The target was a specificity (S) subunit of a restriction endonuclease from Lactobacillales, or possibly one domain of it. Its binding site was mostly helical, with hydrophobic and charged side chains along a long helix near the C-terminus, bordered by shorter helices, strands and loops.

Target sequence: MVGTMAKIDDSVKKKVPELRFPGFTDDWEERKLTDVTYSYSGLTYSPTDVQDKGTFVLRSSNVKNDQLIDADNVYVNPDVVNSNNVKVGDVIVVVRNGSRSLIGKHAIVTKEMPHTVIGAFMSAFRGENGDYINALLSTNNFQKEVHKSLGATINQITGKDFSMMNFLTPKLEEQNKIGSFFKQLDNTIALHQCKLDLLKEQKKRISTKNVCISKGDFL

The starting binder was a three-helix minibinder of 67 residues: MSKEEVMKKVNEYVKIYKEFIENGAYNEEEFEKIVKLRREIKRDLLELLQSGEEIDLDEFAKKLFKQ

Modelled complex:
Amino acid sequence: MVGTMAKIDDSVKKKVPELRFPGFTDDWEERKLTDVTYSYSGLTYSPTDVQDKGTFVLRSSNVKNDQLIDADNVYVNPDVVNSNNVKVGDVIVVVRNGSRSLIGKHAIVTKEMPHTVIGAFMSAFRGENGDYINALLSTNNFQKEVHKSLGATINQITGKDFSMMNFLTPKLEEQNKIGSFFKQLDNTIALHQCKLDLLKEQKKRISTKNVCISKGDFL
Amino acid sequence: MSKEEVMKKVNEYVKIYKEFIENGAYNEEEFEKIVKLRREIKRDLLELLQSGEEIDLDEFAKKLFKQ
């Protein structure tokens, strides 16, 4: 019996990367995104829950250039919060927006953020492999899967849509090694950007202290 | 995208990064090029790994990071 025993596409293992990082020779396997990481949805709240202080709600405005930023911050009454607090390593992703081009933008949580949740138009990916998932979401392969999932009249990605996304994926140890590689690449950019921002501030004759200091962080 | 095309971007990045450092000033135009090239390298390299392309990430790491 032959029928549908074999997939046509890349279901069969293809050329496995060799000499990646020393010690990693296992075949990569196609895996569902939701089998590689745990996803959770954001807090639904009403405008009357919004307060001057309380639980910080991360929204699309807080994601720019793959980083979390302060922009149009929203706080809600802690009493309505029934969502997970974010953790270091969570990858926050925009899953609903009036602009399709903003869906899929993301940022990883890099520091403890107490009393902070994600909003209803966001999802988060959680697991030991956050740096790898963060890099994966930057690929054109991920963007293509997002584009496939969007309907003609609905600008939203669901948890089911994530379960239908598949990527060729190594075992966890290799994922974390690859994630660390790309994290290091991102960090060197951040260090130089910080130096340039400081120099621009000095040219404006703005007095600053305790700004970012770059030194021997490269390994 | 091919391994050769990604390595070409890495080599261009290394050249511009060296010029940026040698110039001593944080030339913003050179830095913007560096940022763009690094973002492209990150994207392309992971996509090549996912495609099953044979890639030596240690070779890329040595070129991209100071050792």
């Amino acid at each position: 019996m032959v029928g549908t025993m074999a997939k046509i596409d890349d279901s069969v293992k293809k050329k496995v990367p060799e000499l990646r990082f020393p010690g990693f020779t296992d075949d990569w396997e196609e895996r569902k995104l939701t089998d590689v990481t745990y996803s959770y949805s954001g807090l639904t709240y009403s405008p009357t829950d919004v307060q001057d202080k309380g639980t910080f709600v991360l929204r699309s405005s807080n994601v720019k250039n793959d980083q979390l930023i302060d922009a149009d911050n929203v706080y809600v009454n802690p009493d309505v919060v029934n969502s997970n607090n974010v953790k270091v390593g969570d990858v926050i992703v925009v899953v609903r927006n009036g602009s399709r081009s903003l869906i899929g933008k993301h940022a990883i949580v890099t520091k403890e953020m107490p009393h902070t949740v994600i909003g209803a138009f966001m999802s988060a990916f959680r697991g030991e492999n956050g740096d790898y998932i963060n890099a994966l979401l930057s690929t054109n392969n991920f963007q293509k899967e997002v584009h496939k999932s969007l309907g003609a009249t609905i600008n939203q990605i669901t948890g089911k849509d994530f379960s239908m996304m598949n990527f060729l994926t190594p075992k966890l140890e290799e994922q974390n090694k690859i994630g660390s590689f790309f994290k290091q690449l991102d960090n060197t950019i951040a260090l130089h950007q910080c130096k340039l921002d400081l120099l621009k501030e000095q040219k404006k004759r703005i007095s600053t202290k305790n700004v970012c200091i770059s030194k021997g962080d490269f390994l | 995208m091919s391994k050769e095309e990604v390595m070409k971007k890495v080599n261009e990045y290394v050249k511009i990064y060296k010029e940026f450092i040698e110039n001593g000033a944080y030339n913003e135009e050179e830095f913007e090029k560096i940022v763009k090239l690094r973002r492209e390298i990150k994207r392309d390299l992971l996509e090549l790994l996912q495609s099953g392309e044979e890639i030596d990430l240690d070779e890329f790491a040595k070129k991209l990071f100071k050792q």

All structures, and every judgement of whether a change helped binding, were computed rather than measured.

At the start, the binder's second helix ran along the target from K200 and L196, past H192 and I189, to F182 and N140. Its third helix lay against target F181 and F21.

The first mutant carried F31L, and in its presence predicted binding appeared greatly enhanced. In the binder's second helix, F31 had packed against target H192, Q193 and L196, whereas leucine touched H192, K195 and L196. Binder A25 gained a backbone hydrogen bond to target K195, E32 reached target L196, and E28 switched its salt bridge from target K200 to K203. The smaller hydrophobic side chain probably let this end of the helix settle differently. This became the best design so far.

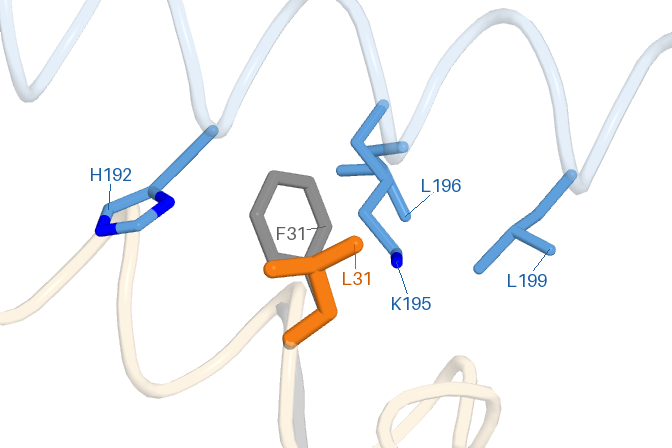
F31L near target H192, K195, L196 and L199, with the old binder laid onto the new pose, the old side chain gray, the new one orange and target residues blue. Here and below, any dashes link polar atoms that lie close in one sampled model; the text follows the consensus of the predictions, so the two can differ.

R38L/D58N was predicted to strengthen binding. R38 had hydrogen-bonded to target T188 and lain against T188 and I189. Leucine gave up the bond but added target L185, plausibly a better match for this largely nonpolar patch. In the third helix, N58 kept contact with target F21 but not P22. Elsewhere, binder Y13 gained a hydrogen bond to target H192, and A25 lost its bond. Neither swap was tested alone, and both were carried forward.

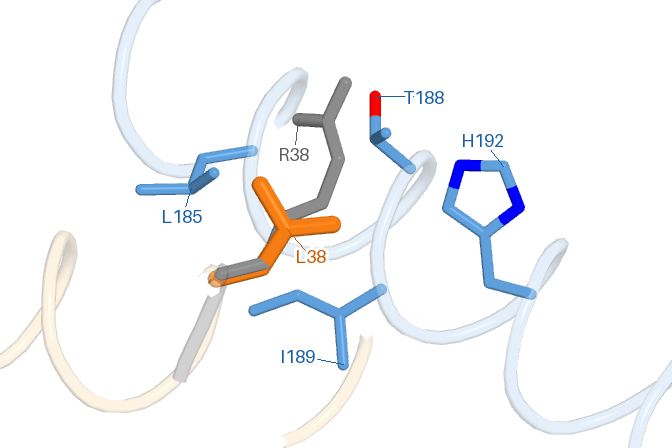
R38L with target L185, T188, I189 and H192.

When introduced into this binder, E32D/L57W had essentially no effect on predicted binding. The shorter aspartate still touched target L196 but lost the salt bridge to K200. In the third helix, tryptophan retained target F21 and F181 and exchanged L19 for F182, so a larger hydrophobic residue seemed to fit. Neither swap was kept.

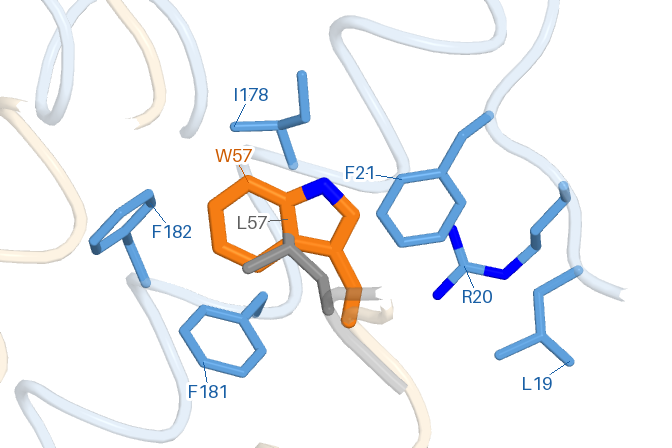
L57W among target L19, F21, I178, F181 and F182.

The model suggested that L31D/E53H/F65Q left affinity far lower than before, and it was discarded. L31 had by then rested on target K195, L196 and L199, of which aspartate kept only L196. In the loop after the second helix, H53 lost the backbone hydrogen bonds that E53 had made with target E18 and L19. Q65 hydrogen-bonded to target Q184 but gave up phenylalanine's packing on F181, Q184 and L185. Making two hydrophobic contacts polar was a likely cause, though the blame could not be divided.

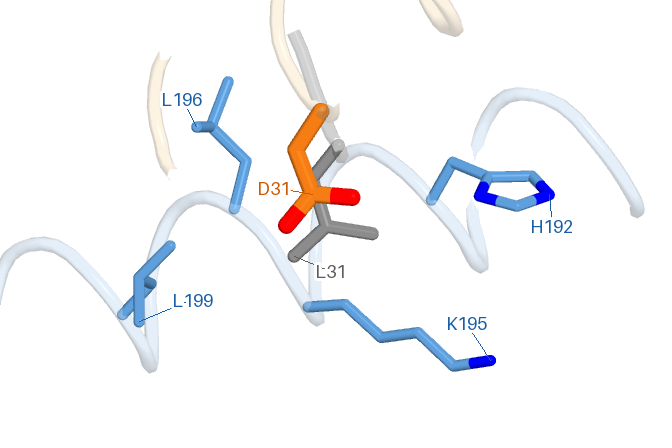
L31D beside target H192, K195, L196 and L199.

With I21K/E32K/S51E, the computed verdict was no real change. Binder I21 had only grazed target H192 and K195, and neither K21 nor either residue at 51 held a steady contact. K32 stayed on target L196 without the bridge to K200, again suggesting that this bridge was dispensable. The best design so far stood.

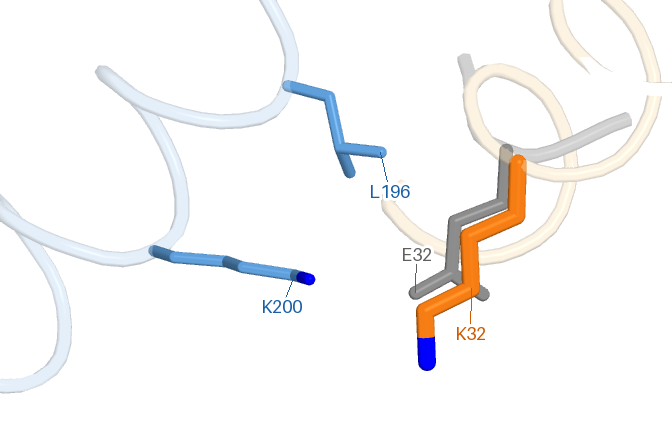
E32K next to target L196 and K200.

L45F/L49V/A61L seemed unfavorable to predicted binding and was dropped. F45 touched target F181 and F182, as leucine had. V49 reached F182 but lost target L19 and I178, while L61 added target F21 to alanine's contact with F181. All three stayed hydrophobic, so shape may have mattered in this cluster, although the contacts did not single out a cause.

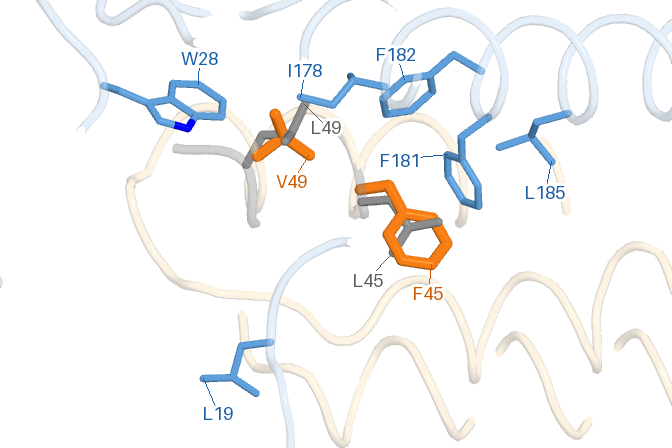
L49V and L45F near target L19, I178, F181 and F182.

In the presence of I55V, modelled binding appeared unaffected. Either side chain at this loop position touched target L19, and the backbone hydrogen bonds to target E18 and R20 survived, as might be expected for so conservative a swap. Isoleucine stayed.

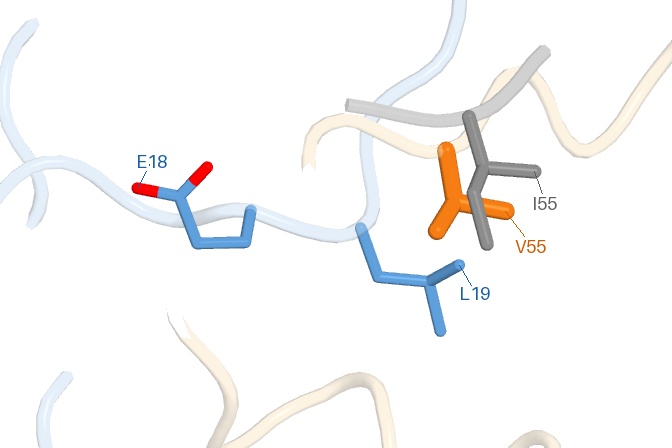
I55V beside target E18 and L19.

E53M left predicted binding about the same and was not adopted. The backbone hydrogen bonds to target E18 and L19 disappeared, and methionine found no steady partner. This suggested that losing those bonds had not been the main problem in L31D/E53H/F65Q.

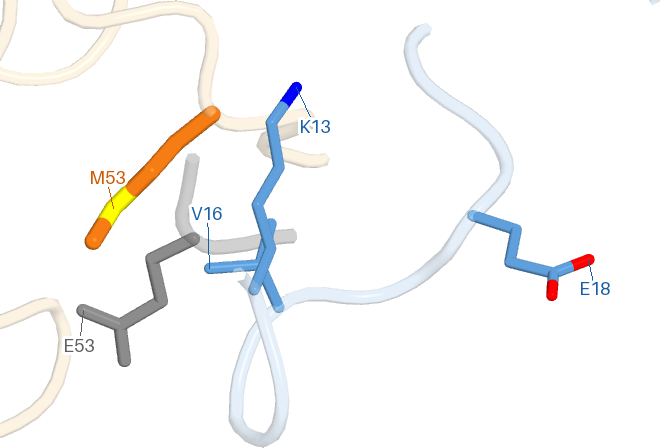
E53M with target K13, V16 and E18.

Introducing R39K into the second helix had no appreciable effect on computed binding. Lysine preserved arginine's packing on target I189 but not its hydrogen bond to Q193, which therefore seemed to contribute little. The swap was set aside.

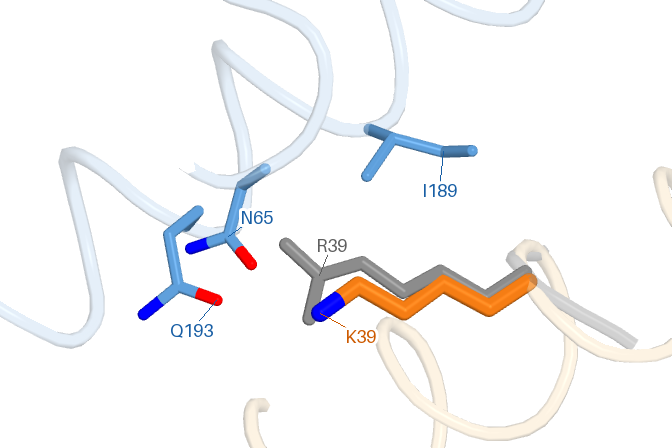
R39K near target N65, I189 and Q193.

According to the model, E54D left affinity roughly where it was. This loop glutamate had lain against target E18, a like-charged neighbor, and the shorter aspartate made no lasting contact. It was not carried forward.

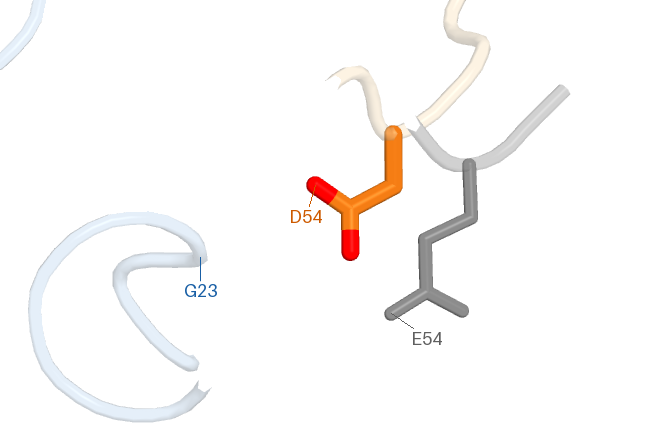
E54D and target G23, with the old binder laid onto the new pose.

For R39M/L46M/E47T, all in the second helix, the predicted verdict was improvement. M39 gave up the hydrogen bond to target Q193, kept I189 and added N65 and D66. M46 retained target A135, T139 and F182 and exchanged S138 for Y132 and L136, perhaps because its flexible chain followed that hydrophobic surface well. E47 had lacked a steady partner, but threonine packed on target N140 and hydrogen-bonded to its backbone. Binder K42 and R43 also gained contacts, while Q50 lost a hydrogen bond to target N141. The three swaps together gave the new best design so far.

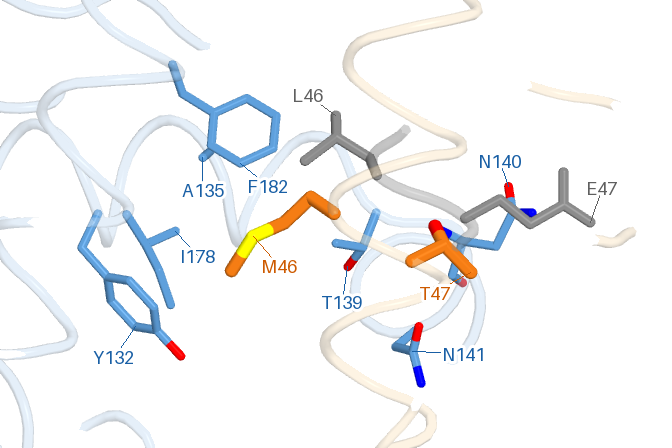
L46M and E47T among target Y132, A135, T139, N140 and F182.

L45V/I55W/L57S looked highly unfavorable to predicted binding and was rejected. V45 kept target F182 but lost F181. L57 had packed against target L19, I178 and F181, whereas serine touched only F21. W55 picked up L19, where I55 no longer had a steady contact, and binder Q50 lost target N141 and F167. Shrinking two side chains around target F181 probably left that hydrophobic patch poorly covered, though the bulky W55 could also have contributed.

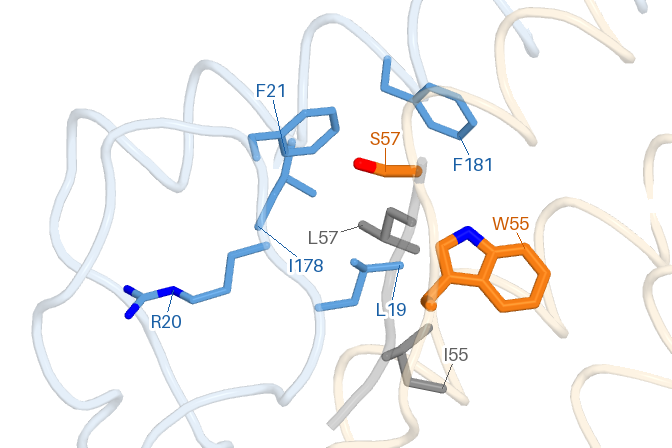
L57S and I55W near target L19, F21, I178 and F181.

With E32L/V35S/N58W present, predicted binding appeared unchanged. L32 held target L196 without the K200 bridge, and S35 only brushed target H192 and Q193, where valine had packed on H192. W58 spread over target V16, P17 and L19, which asparagine had hardly reached. Gains and losses may have cancelled, or all may have been small. None of the swaps was retained.

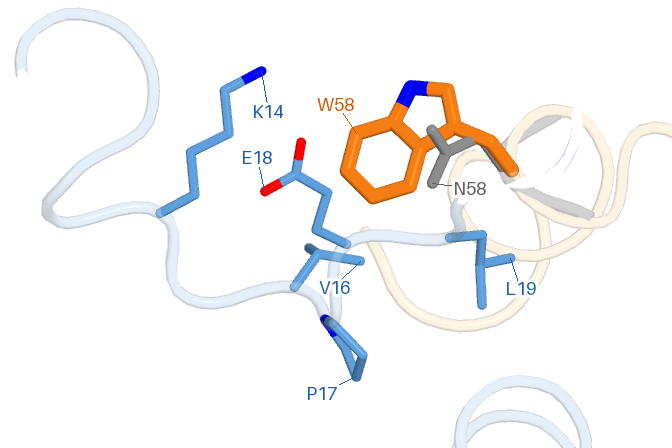
N58W beside target V16, P17 and L19.

E28F/L38I was predicted to leave binding much as it was. At the start of the second helix, F28 lay against target L199, K200 and K203 but lost L196 and the salt bridge to K203. I38 added target T188 and H192 to leucine's L185 and I189, while binder Y26 lost target K195 and L199. The packing seemed rearranged without net benefit, and the mutant was set aside.

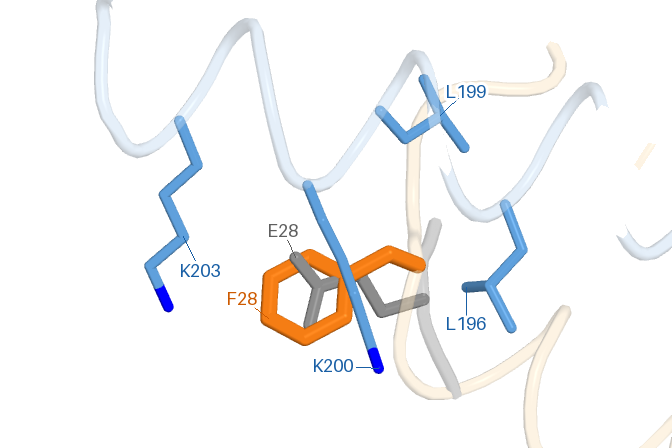
E28F with target L196, L199, K200 and K203.

When introduced into this binder, M39K made little difference to computed binding and was not kept. Lysine stayed on target I189 and replaced methionine's packing on N65 and D66 with a hydrogen bond to N65. Since lysine had also matched arginine here, the earlier gain more likely came from L46M, E47T or both.

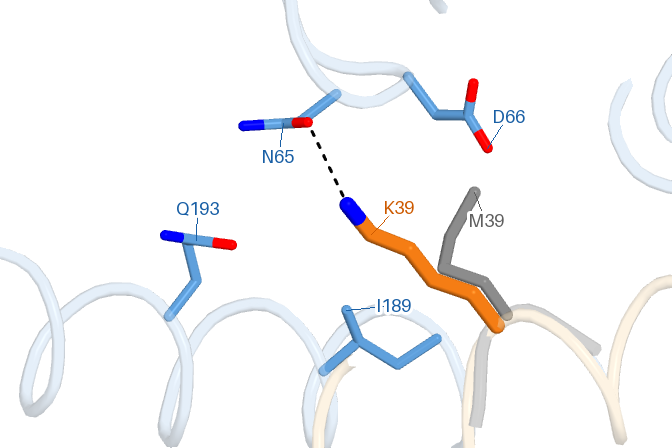
M39K near target N65, D66, I189 and Q193.

The model suggested that E32I/V35I/R43D lowered affinity, so it was dropped. I32 kept target L196 without the K200 bridge, and I35 added target Q193 and L196 to valine's H192. D43 lost arginine's contact with target N140, while binder M39 lost target N65 and D66 and K42 lost target S138. As other mutants had tolerated losing the bridge, the charge reversal at 43 or crowding by the isoleucines seemed likelier explanations, but neither was isolated.

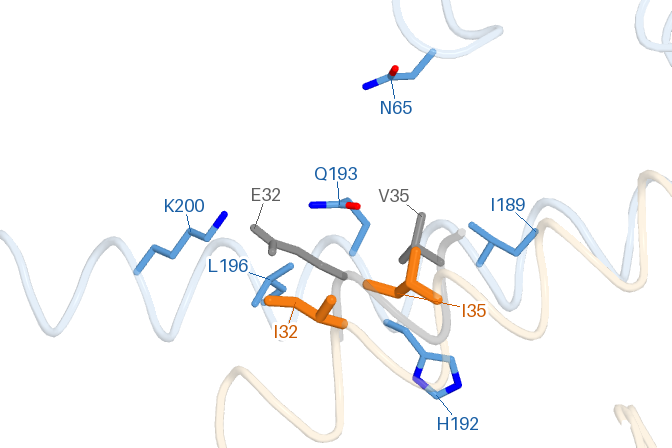
V35I and E32I facing target H192, Q193, L196 and K200.

For E54V, the computed verdict was no meaningful change. Neither glutamate nor valine made steady contact with the target in this design, consistent with a loop position outside the main interface. Glutamate stayed.

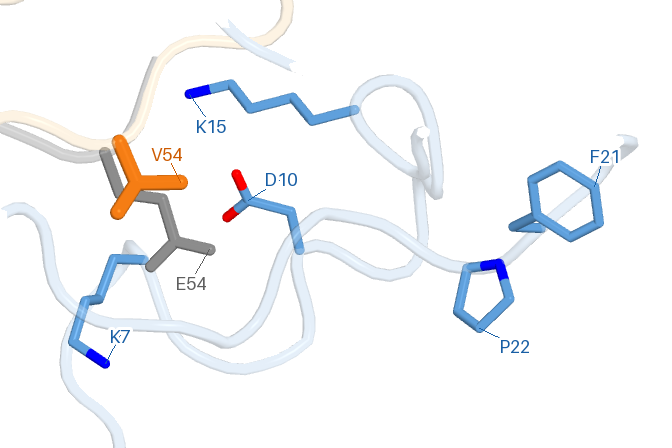
E54V with target K7, D10, K15, F21 and P22.

The best design overall carried F31L/R38L/R39M/L46M/E47T/D58N. It was predicted to bind far better than the starting binder, with a confidently modelled interface.

Final sequence: MSKEEVMKKVNEYVKIYKEFIENGAYNEEELEKIVKLLMEIKRDLMTLLQSGEEIDLNEFAKKLFKQ

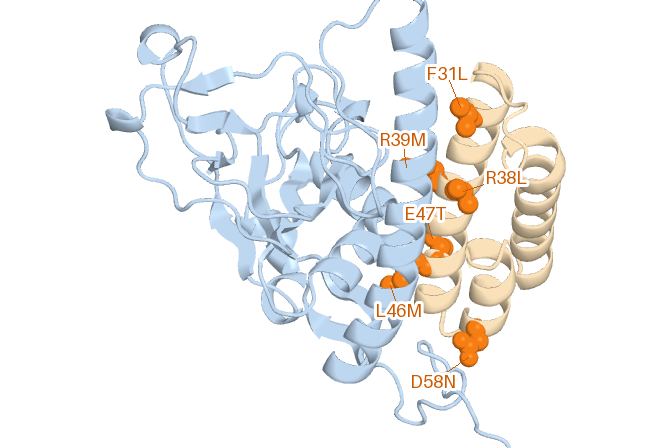
The final complex, with the target pale blue, the binder pale orange and side chains that differ from the start as orange spheres.

For this target, the predictions favored well-fitted hydrophobic side chains along the binder's second helix. The clearest case was leucine rather than phenylalanine at 31, against target K195, L196 and L199. Leucine or isoleucine suited position 38 over target L185 and I189. Methionine at 46, against target Y132, A135, L136 and F182, and threonine at 47, bonded to the target N140 backbone, were favored as part of a combination. Binder L45, L49, L57, F60, A61 and F65 covered target F181, F182 and their neighbors. Binder Y13 hydrogen-bonded to target H192, and K42 formed salt bridges with target D66 and D186, though neither was varied.

The predictions were largely indifferent to the swaps tried at binder 39, 53 and 54, and to the salt bridges from 28 and 32. They disfavored combinations that made 31 and 65 polar, shrank 45 and 57, reshaped 45, 49 and 61 together, or paired aspartate at 43 with isoleucines at 32 and 35.